# Mutating a nanobody against a HigB family toxin

The target is a type II toxin-antitoxin system HigB family toxin from a Phycisphaerae bacterium.

Target sequence: MNVISRKKLKAFYDATSERRRHAKAFEDWFKLCRKARWQTFQDVKALFGQTDTARDTATRRTATIFDIGGNKYRIVTLIDYLRQTVFITHVMDHAEYDRQKWKKEI

Starting nanobody, numbered sequentially along the chain: EVQLVESGGGLVQPGGSLRLSCAASGVTFNYVLMGWFRQAPGKGREFVATHLNYGSNRRTNYADSVKGRFTISRDNAGNSVYLQMNSLRAEDTAVYYCLFMDLDDDPNAPIKRYWGQGTQVTVSS

Folding the sequences together gives this model.
């Protein structure tokens, strides 16, 4: 899959020393997504079983949300299975994710 | 050179249990996905349970339909993966395939997939 963009991941995990301890987990997630050729959400769950979806009824977009660092962080994405592209929209800690502000921004 | 040998399928009553085994040879266990897919008559092959080992990503994954009933495990000393299937239902009837994916740490290396021959699981009263 084409993953857009690694810059957003680095900006997030470079921001604090605590996040930096999980840099390899974020980078390993990125590498796997780059190698993968997902056709459906089933294919995503076979690699990342804690992945969830959230549908925005206004835009009819489905966000795919990945868990990083044993439930510490979330990567919110939009996946175009036809174009084989993963768009990273948000990277946040679990507390920010639970506040759901990101839902208004996708 | 990679060989997968499946066993443990059979006929069982609803609510029963089976344990599937997959013996793998010719493999290394860094940067791999191992697990089980199934195919029911007239359906596509679907994900059941997998174990991922990819750098710092070590996780066990389950399809929602089998969570709490099925358990994937791995032999510490051997190259085997197991699927313990409890509380079996008619809808679990399928051919179960062992999957091995060589994921490789190299971002330019293609993913290599190897499938077992399949083992039939039939849940019927």
């Amino acid at each position: 899959m084409n993953v857009i963009s690694r810059k957003k991941l680095k900006a997030f995990y470079d921001a604090t020393s605590e996040r930096r301890r999980h840099a390899k987990a974020f980078e390993d997630w990125f590498k796997l997504c780059r190698k993968a050729r997902w056709q459906t959400f089933q294919d995503v769950k076979a690699l990342f079983g804690q992945t969830d979806t959230a549908r925005d009824t206004a835009t009819r977009r489905t966000a795919t949300i990945f868990d990083i660092g044993g439930n510490k962080y979330r990567i919110v994405t939009l996946i175009d299975y036809l174009r084989q592209t993963v768009f990273i929209t948000h990277v946040m800690d679990h507390a920010e994710y639970d506040r759901q502000k990101w839902k208004k921004e996708i | 050179e990679v060989q997968l040998v499946e066993s443990g399928g059979g006929l069982v009553q609803p609510g029963g249990s089976l344990r599937l085994s997959c013996a793998a040879s010719g493999v290394t266990f860094n940067y791999v996905l191992m697990g089980w897919f199934r195919q029911a008559p007239g359906k596509g092959r679907e994900f059941v349970a997998t174990h991922l080992n990819y750098g710092s990503n070590r996780r066990t994954n389950y399809a929602d339909s089998v969570k709490g009933r099925f358990t994937i495990s791995r032999d510490n000393a051997g190259n085997s993966v197991y699927l313990q299937m409890n509380s079996l239902r008619a809808e679990d009837t399928a051919v179960y395939y062992c999957l091995f994916m060589d994921l490789d740490d190299d971002p330019n290396a293609p993913i290599k997939r190897y499938w077992g021959q399949g083992t039939q699981v039939t849940v019927s009263s």

All structures here are computed rather than measured, so every effect on binding is a prediction.

## L33W/N57G

The modelled interaction gets much weaker with L33W/N57G, and the starting nanobody remains the working design. Its L33, in CDR1, grazes target A46 and L47, while N57, in CDR2, brushes target A25, D28 and W29. The mutant cannot be placed reliably on the target. Tryptophan may crowd the interface, or glycine may loosen the loop.

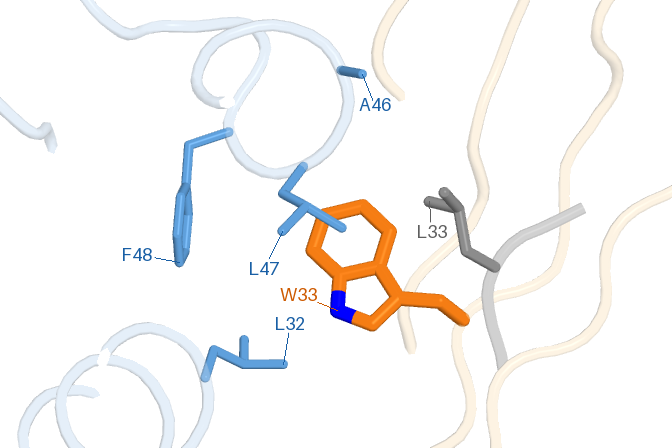
L33W, with the old side chain in gray, the new one in orange, and target L32, A46, L47 and F48 in blue. Dashes in these pictures mark polar contacts in a single prediction; the text follows the consensus of the predictions, so the two can differ.

## L33F/N57K

L33F/N57K also makes the modelled interaction much weaker and is dropped. There is again no dependable pose to inspect. Phenylalanine is smaller than tryptophan, but its rigid ring may still be too much beside target A46 and L47. The new lysine could also be responsible.

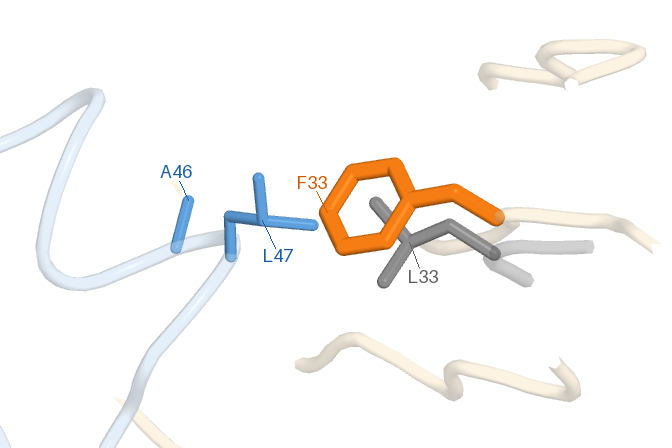
L33F beside target A46 and L47.

## L103R/A109V

With L103R/A109V, both in CDR3, the modelled interaction gets stronger, and this becomes the working design. Binder L103 rested against target L32 and made a backbone hydrogen bond to target K35, whereas arginine finds no lasting contact. V109 keeps alanine's backbone bond to K35.

Elsewhere, binder F37 and T50 settle against target A46, and binder R59 switches its hydrogen bond from the backbone of target D67 to that of L47. Binder Y54 leaves target D28, and binder D64 loses its salt bridge to target K45. The nanobody may be seated better overall, but neither mutation's own contacts explain the gain.

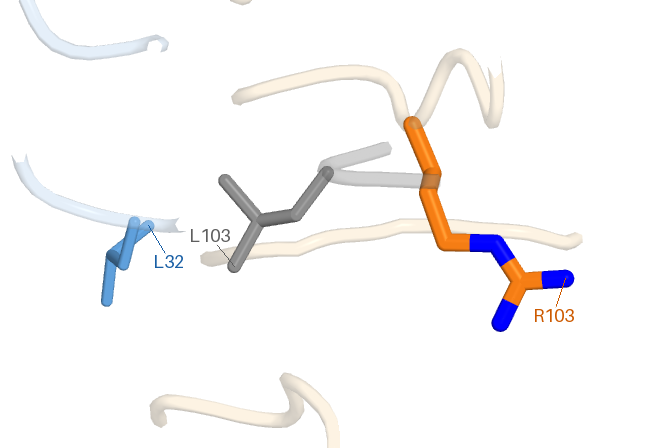
L103R near target L32.

## S56P/P110T

S56P/P110T is discarded because the modelled interaction becomes far weaker. In CDR2, S56 hydrogen-bonds to target D28 through both backbone and side chain, while P110 in CDR3 leans on target R37. The mutant's pose is uncertain. Proline has neither a backbone NH nor a hydroxyl, so losing the D28 bonds is a plausible cause.

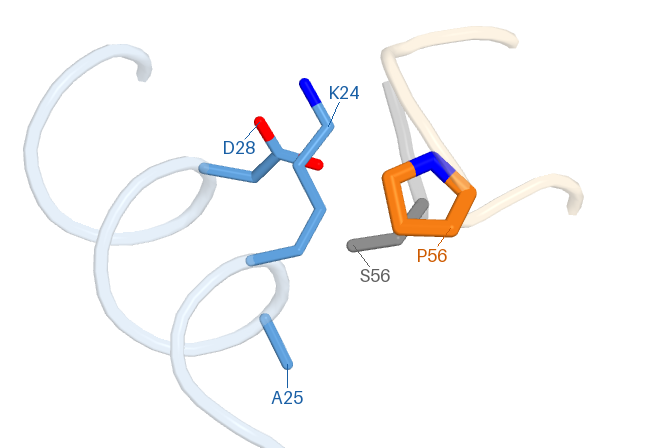
S56P with target K24, A25 and D28.

## D104G/V109A

The modelled interaction is about the same after D104G/V109A, so the working design stays. Binder position 104 loses its backbone hydrogen bond to target K35, but A109 keeps one and P107 gains one. CDR3 seems able to hold this lysine with different parts of its backbone.

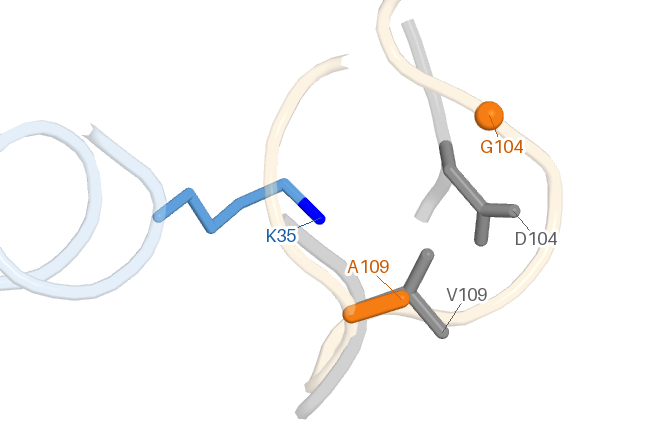
D104G and V109A around target K35.

## L33W/D106I

L33W/D106I gives a much weaker modelled interaction and is not kept. In the working design, L33 sits against target L47, and the backbone of D106 bonds to target K35. No trustworthy pose emerges for the mutant. Suspicion of large rings at binder position 33 grows, although D106I could itself disturb CDR3.

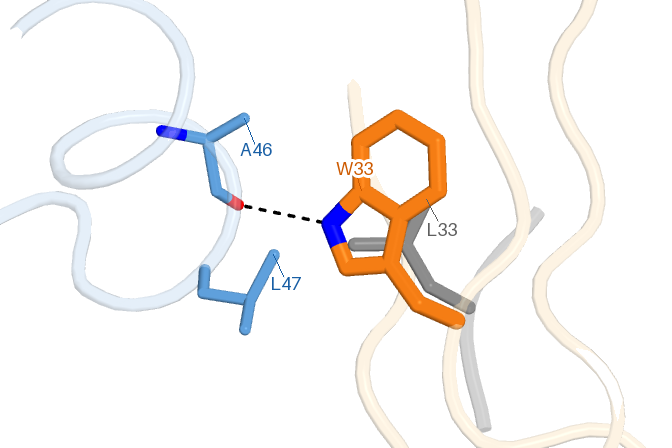
L33W next to target A46 and L47.

## L33A/V109A

L33A/V109A leaves the modelled interaction essentially unchanged and is not carried forward. Binder A33 only skims target L47, A109 retains the backbone bond to target K35, and binder P107 again adds one. Position 33 appears to tolerate shrinking much better than taking on a ring.

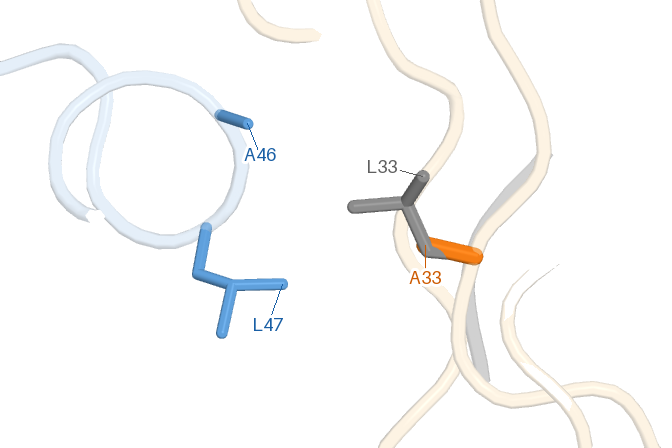
L33A alongside target A46 and L47.

## M101V/V109E

The modelled interaction weakens sharply with M101V/V109E, and this CDR3 pair is dropped. Binder position 101 loses its light touch on target L47, and 109 loses its backbone bond to target K35. Glutamate might seem a natural partner for lysine, yet it makes no stable contact. It may upset the loop shape that presents the backbone to K35.

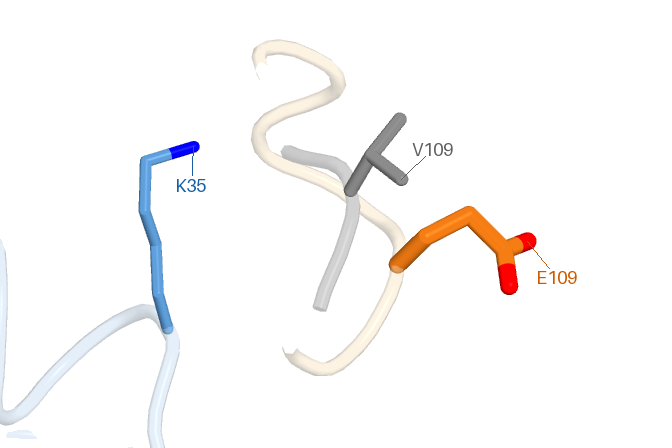
V109E near target K35.

## I111W/R113K

I111W/R113K strengthens the modelled interaction and becomes the working design. In CDR3, W111 keeps isoleucine's packing and backbone-to-backbone hydrogen bond with target K35, and also reaches target L32. K113 trades arginine's salt bridge with target D43 for a hydrogen bond to the backbone of target R37. Binder N57 now meets L32 too. Covering that hydrophobic leucine is a plausible benefit, though the two mutations cannot be separated here.

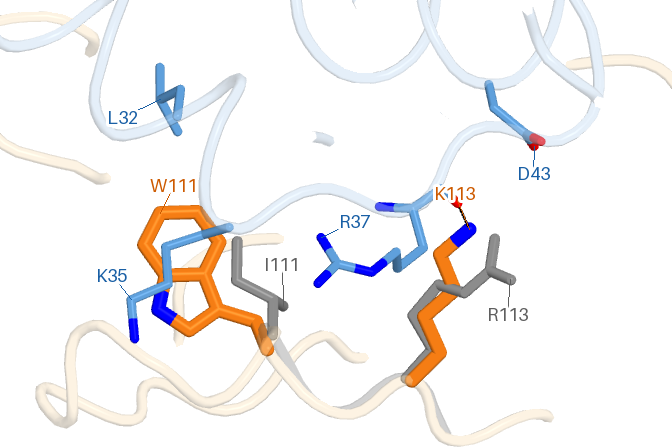
I111W and R113K with target L32, K35, R37 and D43.

## L52I/R103I

After L52I/R103I the modelled interaction is weaker, so neither is kept. In CDR2, L52 nestles against target L32 and L47, which isoleucine only grazes, perhaps because it branches closer to the backbone. Binder position 103 has no persistent contact either way. Despite some new contacts elsewhere, binder W111 loses its backbone bond to target K35, and binder P110 and K113 let go of target R37.

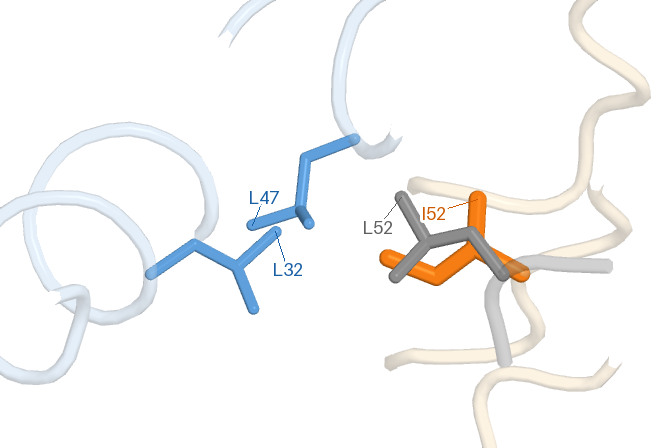
L52I beside target L32 and L47.

## S56T/W111I

S56T/W111I makes little difference to the modelled interaction, and the working design stands. Threonine retains a hydroxyl, keeps serine's bonds to target D28 and adds packing against target K24. Binder I111 still holds target K35 but no longer reaches L32. A gain at one site may offset a loss at the other, or tryptophan may add only a little.

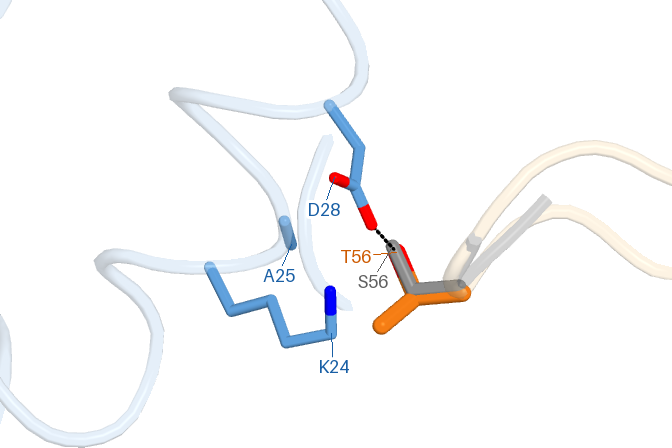
S56T with target K24, A25 and D28.

## L33I/W111E

The modelled interaction gets weaker with L33I/W111E, which is set aside. Binder I33 sits more firmly against target L47, and E111 keeps the contacts with target K35 but gives up L32. Binder L52, N57 and R59 also lose packing against target L47, L32 and F48, respectively. A charged side chain probably covers this hydrophobic patch poorly.

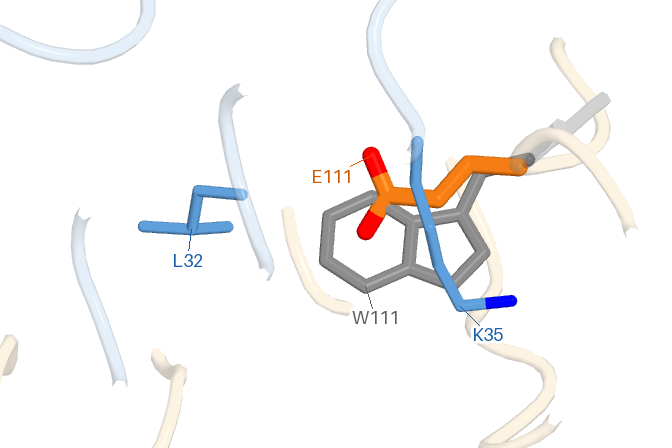
W111E near target L32 and K35.

## N57M/K113Q

With N57M/K113Q the modelled interaction holds about level, and the pair is not adopted. Binder M57 spreads across target D28, W29, L32 and F48, where asparagine packed only against L32. However, Q113 loses the hydrogen bond to target R37, and binder L52 and R59 lose contacts around target L47 and F48. The new packing may simply replace what is lost.

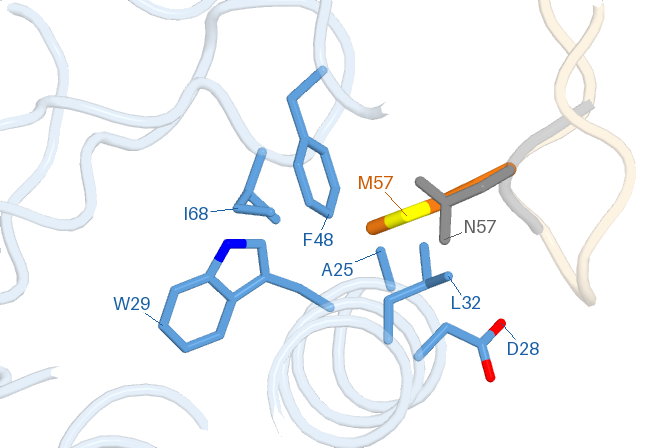
N57M among target A25, D28, W29, L32, F48 and I68.

## L33H/R59E

L33H/R59E greatly weakens the modelled interaction and is dropped. In CDR2, R59 had hydrogen-bonded to the backbone of target L47 and lain against F48. Glutamate's side chain cannot donate that bond, and histidine puts another ring at binder position 33. Either could do the damage, and the mutant has no reliable pose to settle the matter.

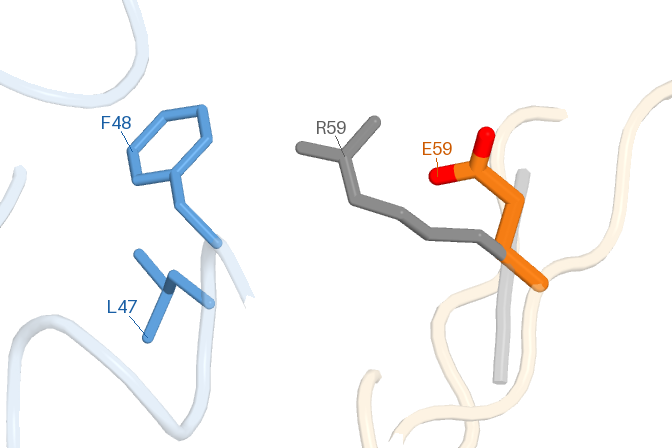
R59E, with the variant laid onto the earlier design's pose, beside target L47 and F48.

## G55Y/W111D

A much weaker modelled interaction follows G55Y/W111D, so the working design stays. Binder Y55 gains packing against target D28, but D111 loses target L32 while still holding K35. Binder R103 now lies against that like-charged lysine, and some contacts with target R37, L47 and F48 disappear. As with glutamate, an acid at 111 looks unfavorable, though tyrosine may contribute.

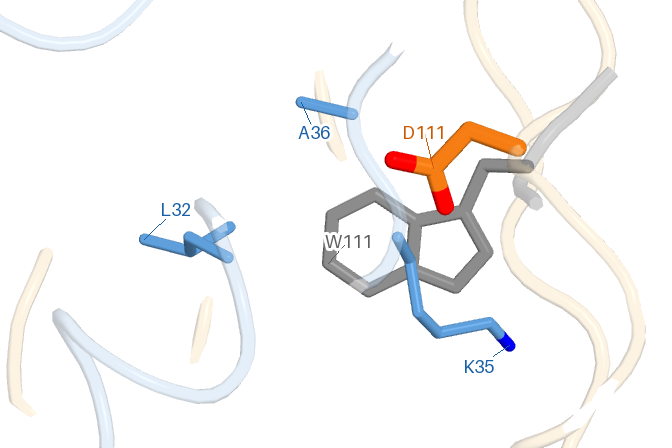
W111D with target L32, K35 and A36.

## N57L/P110W

The modelled interaction hardly moves with N57L/P110W, and neither is retained. Binder L57 exchanges target L32 for D28, W29 and F48, while W110 adds target K35 to proline's contact with R37. Binder R59 loses its hold on target L47 and F48, as it did alongside M57. Positions 57 and 59 may compete for the same surface.

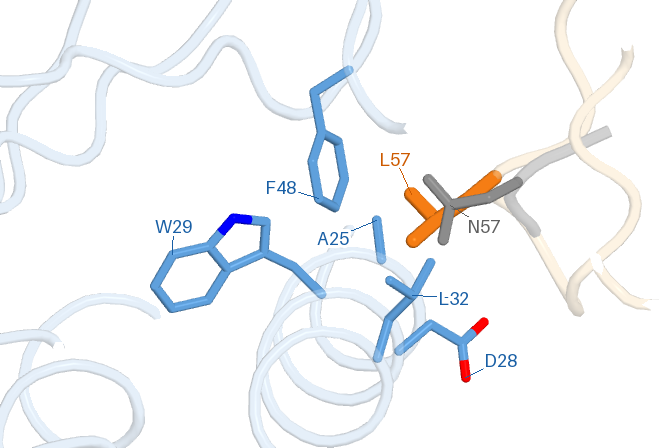
N57L among target A25, D28, W29, L32 and F48.

## G55L/K113N

G55L/K113N makes the modelled interaction stronger and becomes the working design. Where glycine in CDR2 scarcely reached the target helix, L55 lies against its D28 and K31. Binder S56 adds packing against D28, binder N57 bonds to that residue's backbone, and framework E46 meets target Q42. N113 loses the bond to target R37 and has no stable contact. This points to a snugger CDR2 as the likelier cause, although G55L is not tested alone.

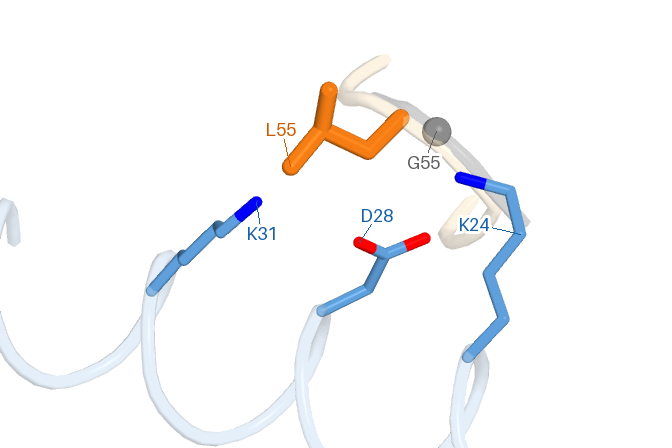
G55L beside target K24, D28 and K31.

## D104W/W111D

The modelled interaction becomes much weaker with D104W/W111D, and both are discarded. Binder W104 packs against target K35 and D111 forms a salt bridge with it, but positions 104, 109 and 111 all lose their backbone bonds to that lysine. CDR3 also loses packing against target L32 and R37. The salt bridge appears a poor substitute for that network.

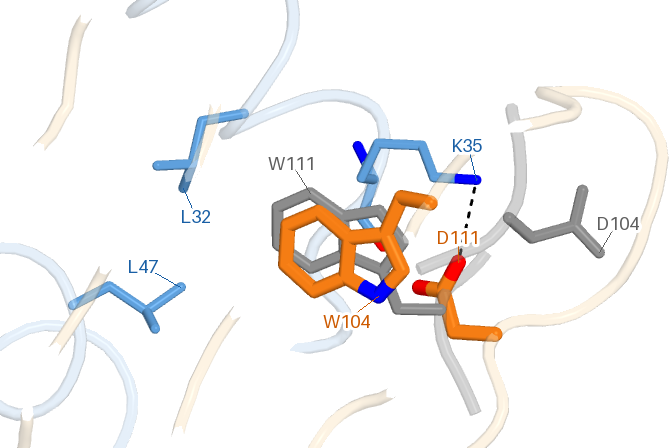
D104W and W111D with target L32, K35 and L47.

## Y54L/P107V

Y54L/P107V leaves the modelled interaction far weaker and is not kept. Binder Y54 spanned target K31 and L32, whereas leucine reaches only L32. Its CDR2 neighbors slip too: L52 loses target L32, L55 loses target K31, and S56 loses its backbone bond to target D28. Binder position 107 makes only glancing contact before and after. The tyrosine may brace CDR2, though removing proline could also reshape CDR3.

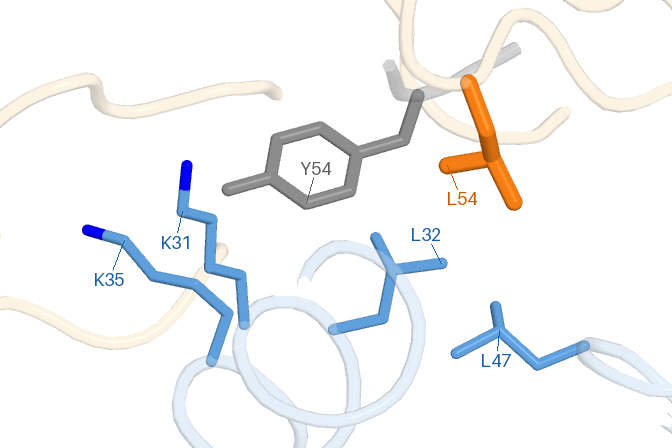
Y54L with target K31, L32, K35 and L47.

## The final design: G55L/L103R/A109V/I111W/R113N

The best design is the one reached with G55L/K113N. Its modelled interaction is much stronger than that of the starting nanobody, and its interface is confidently predicted.

Final sequence: EVQLVESGGGLVQPGGSLRLSCAASGVTFNYVLMGWFRQAPGKGREFVATHLNYLSNRRTNYADSVKGRFTISRDNAGNSVYLQMNSLRAEDTAVYYCLFMDRDDDPNVPWKNYWGQGTQVTVSS

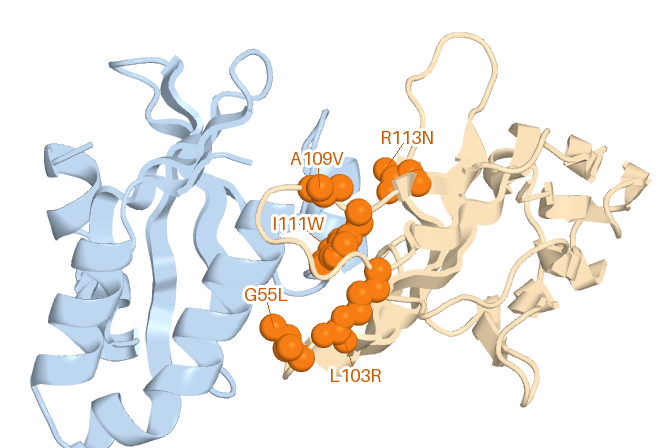
The final complex, with the target in pale blue, the binder in pale orange and side chains that differ from the start as orange spheres.

## What this target wants from a binder

The predictions favor hydrophobic cover over target L32 and L47, surrounded by hydrogen bonds. Because mutations come in pairs, preferences at single positions remain inferences.

In CDR2, the favored set is leucine at 52, tyrosine at 54, leucine at 55 and a small hydroxyl side chain at 56, together covering target D28, K31 and L32. Arginine at 59 engages target L47 and F48, while binder F37, E46, F47, T50 and N61 hold the target stretch from Q42 to G49.

In CDR3, the predictions favor backbone hydrogen bonds to target K35, made in the final design by positions 104, 106, 109 and 111. Alanine or valine suits 109, and tryptophan suits 111, with isoleucine a workable alternative. Positions 103 and 113 need no direct contact.

The changes to avoid in the binder, judging by the weaker models, are rings at 33, proline at 56, acids at 59, 109 or 111, and the seemingly mild L52I and Y54L. Extra contacts at one position bring little predicted benefit when neighboring residues lose theirs.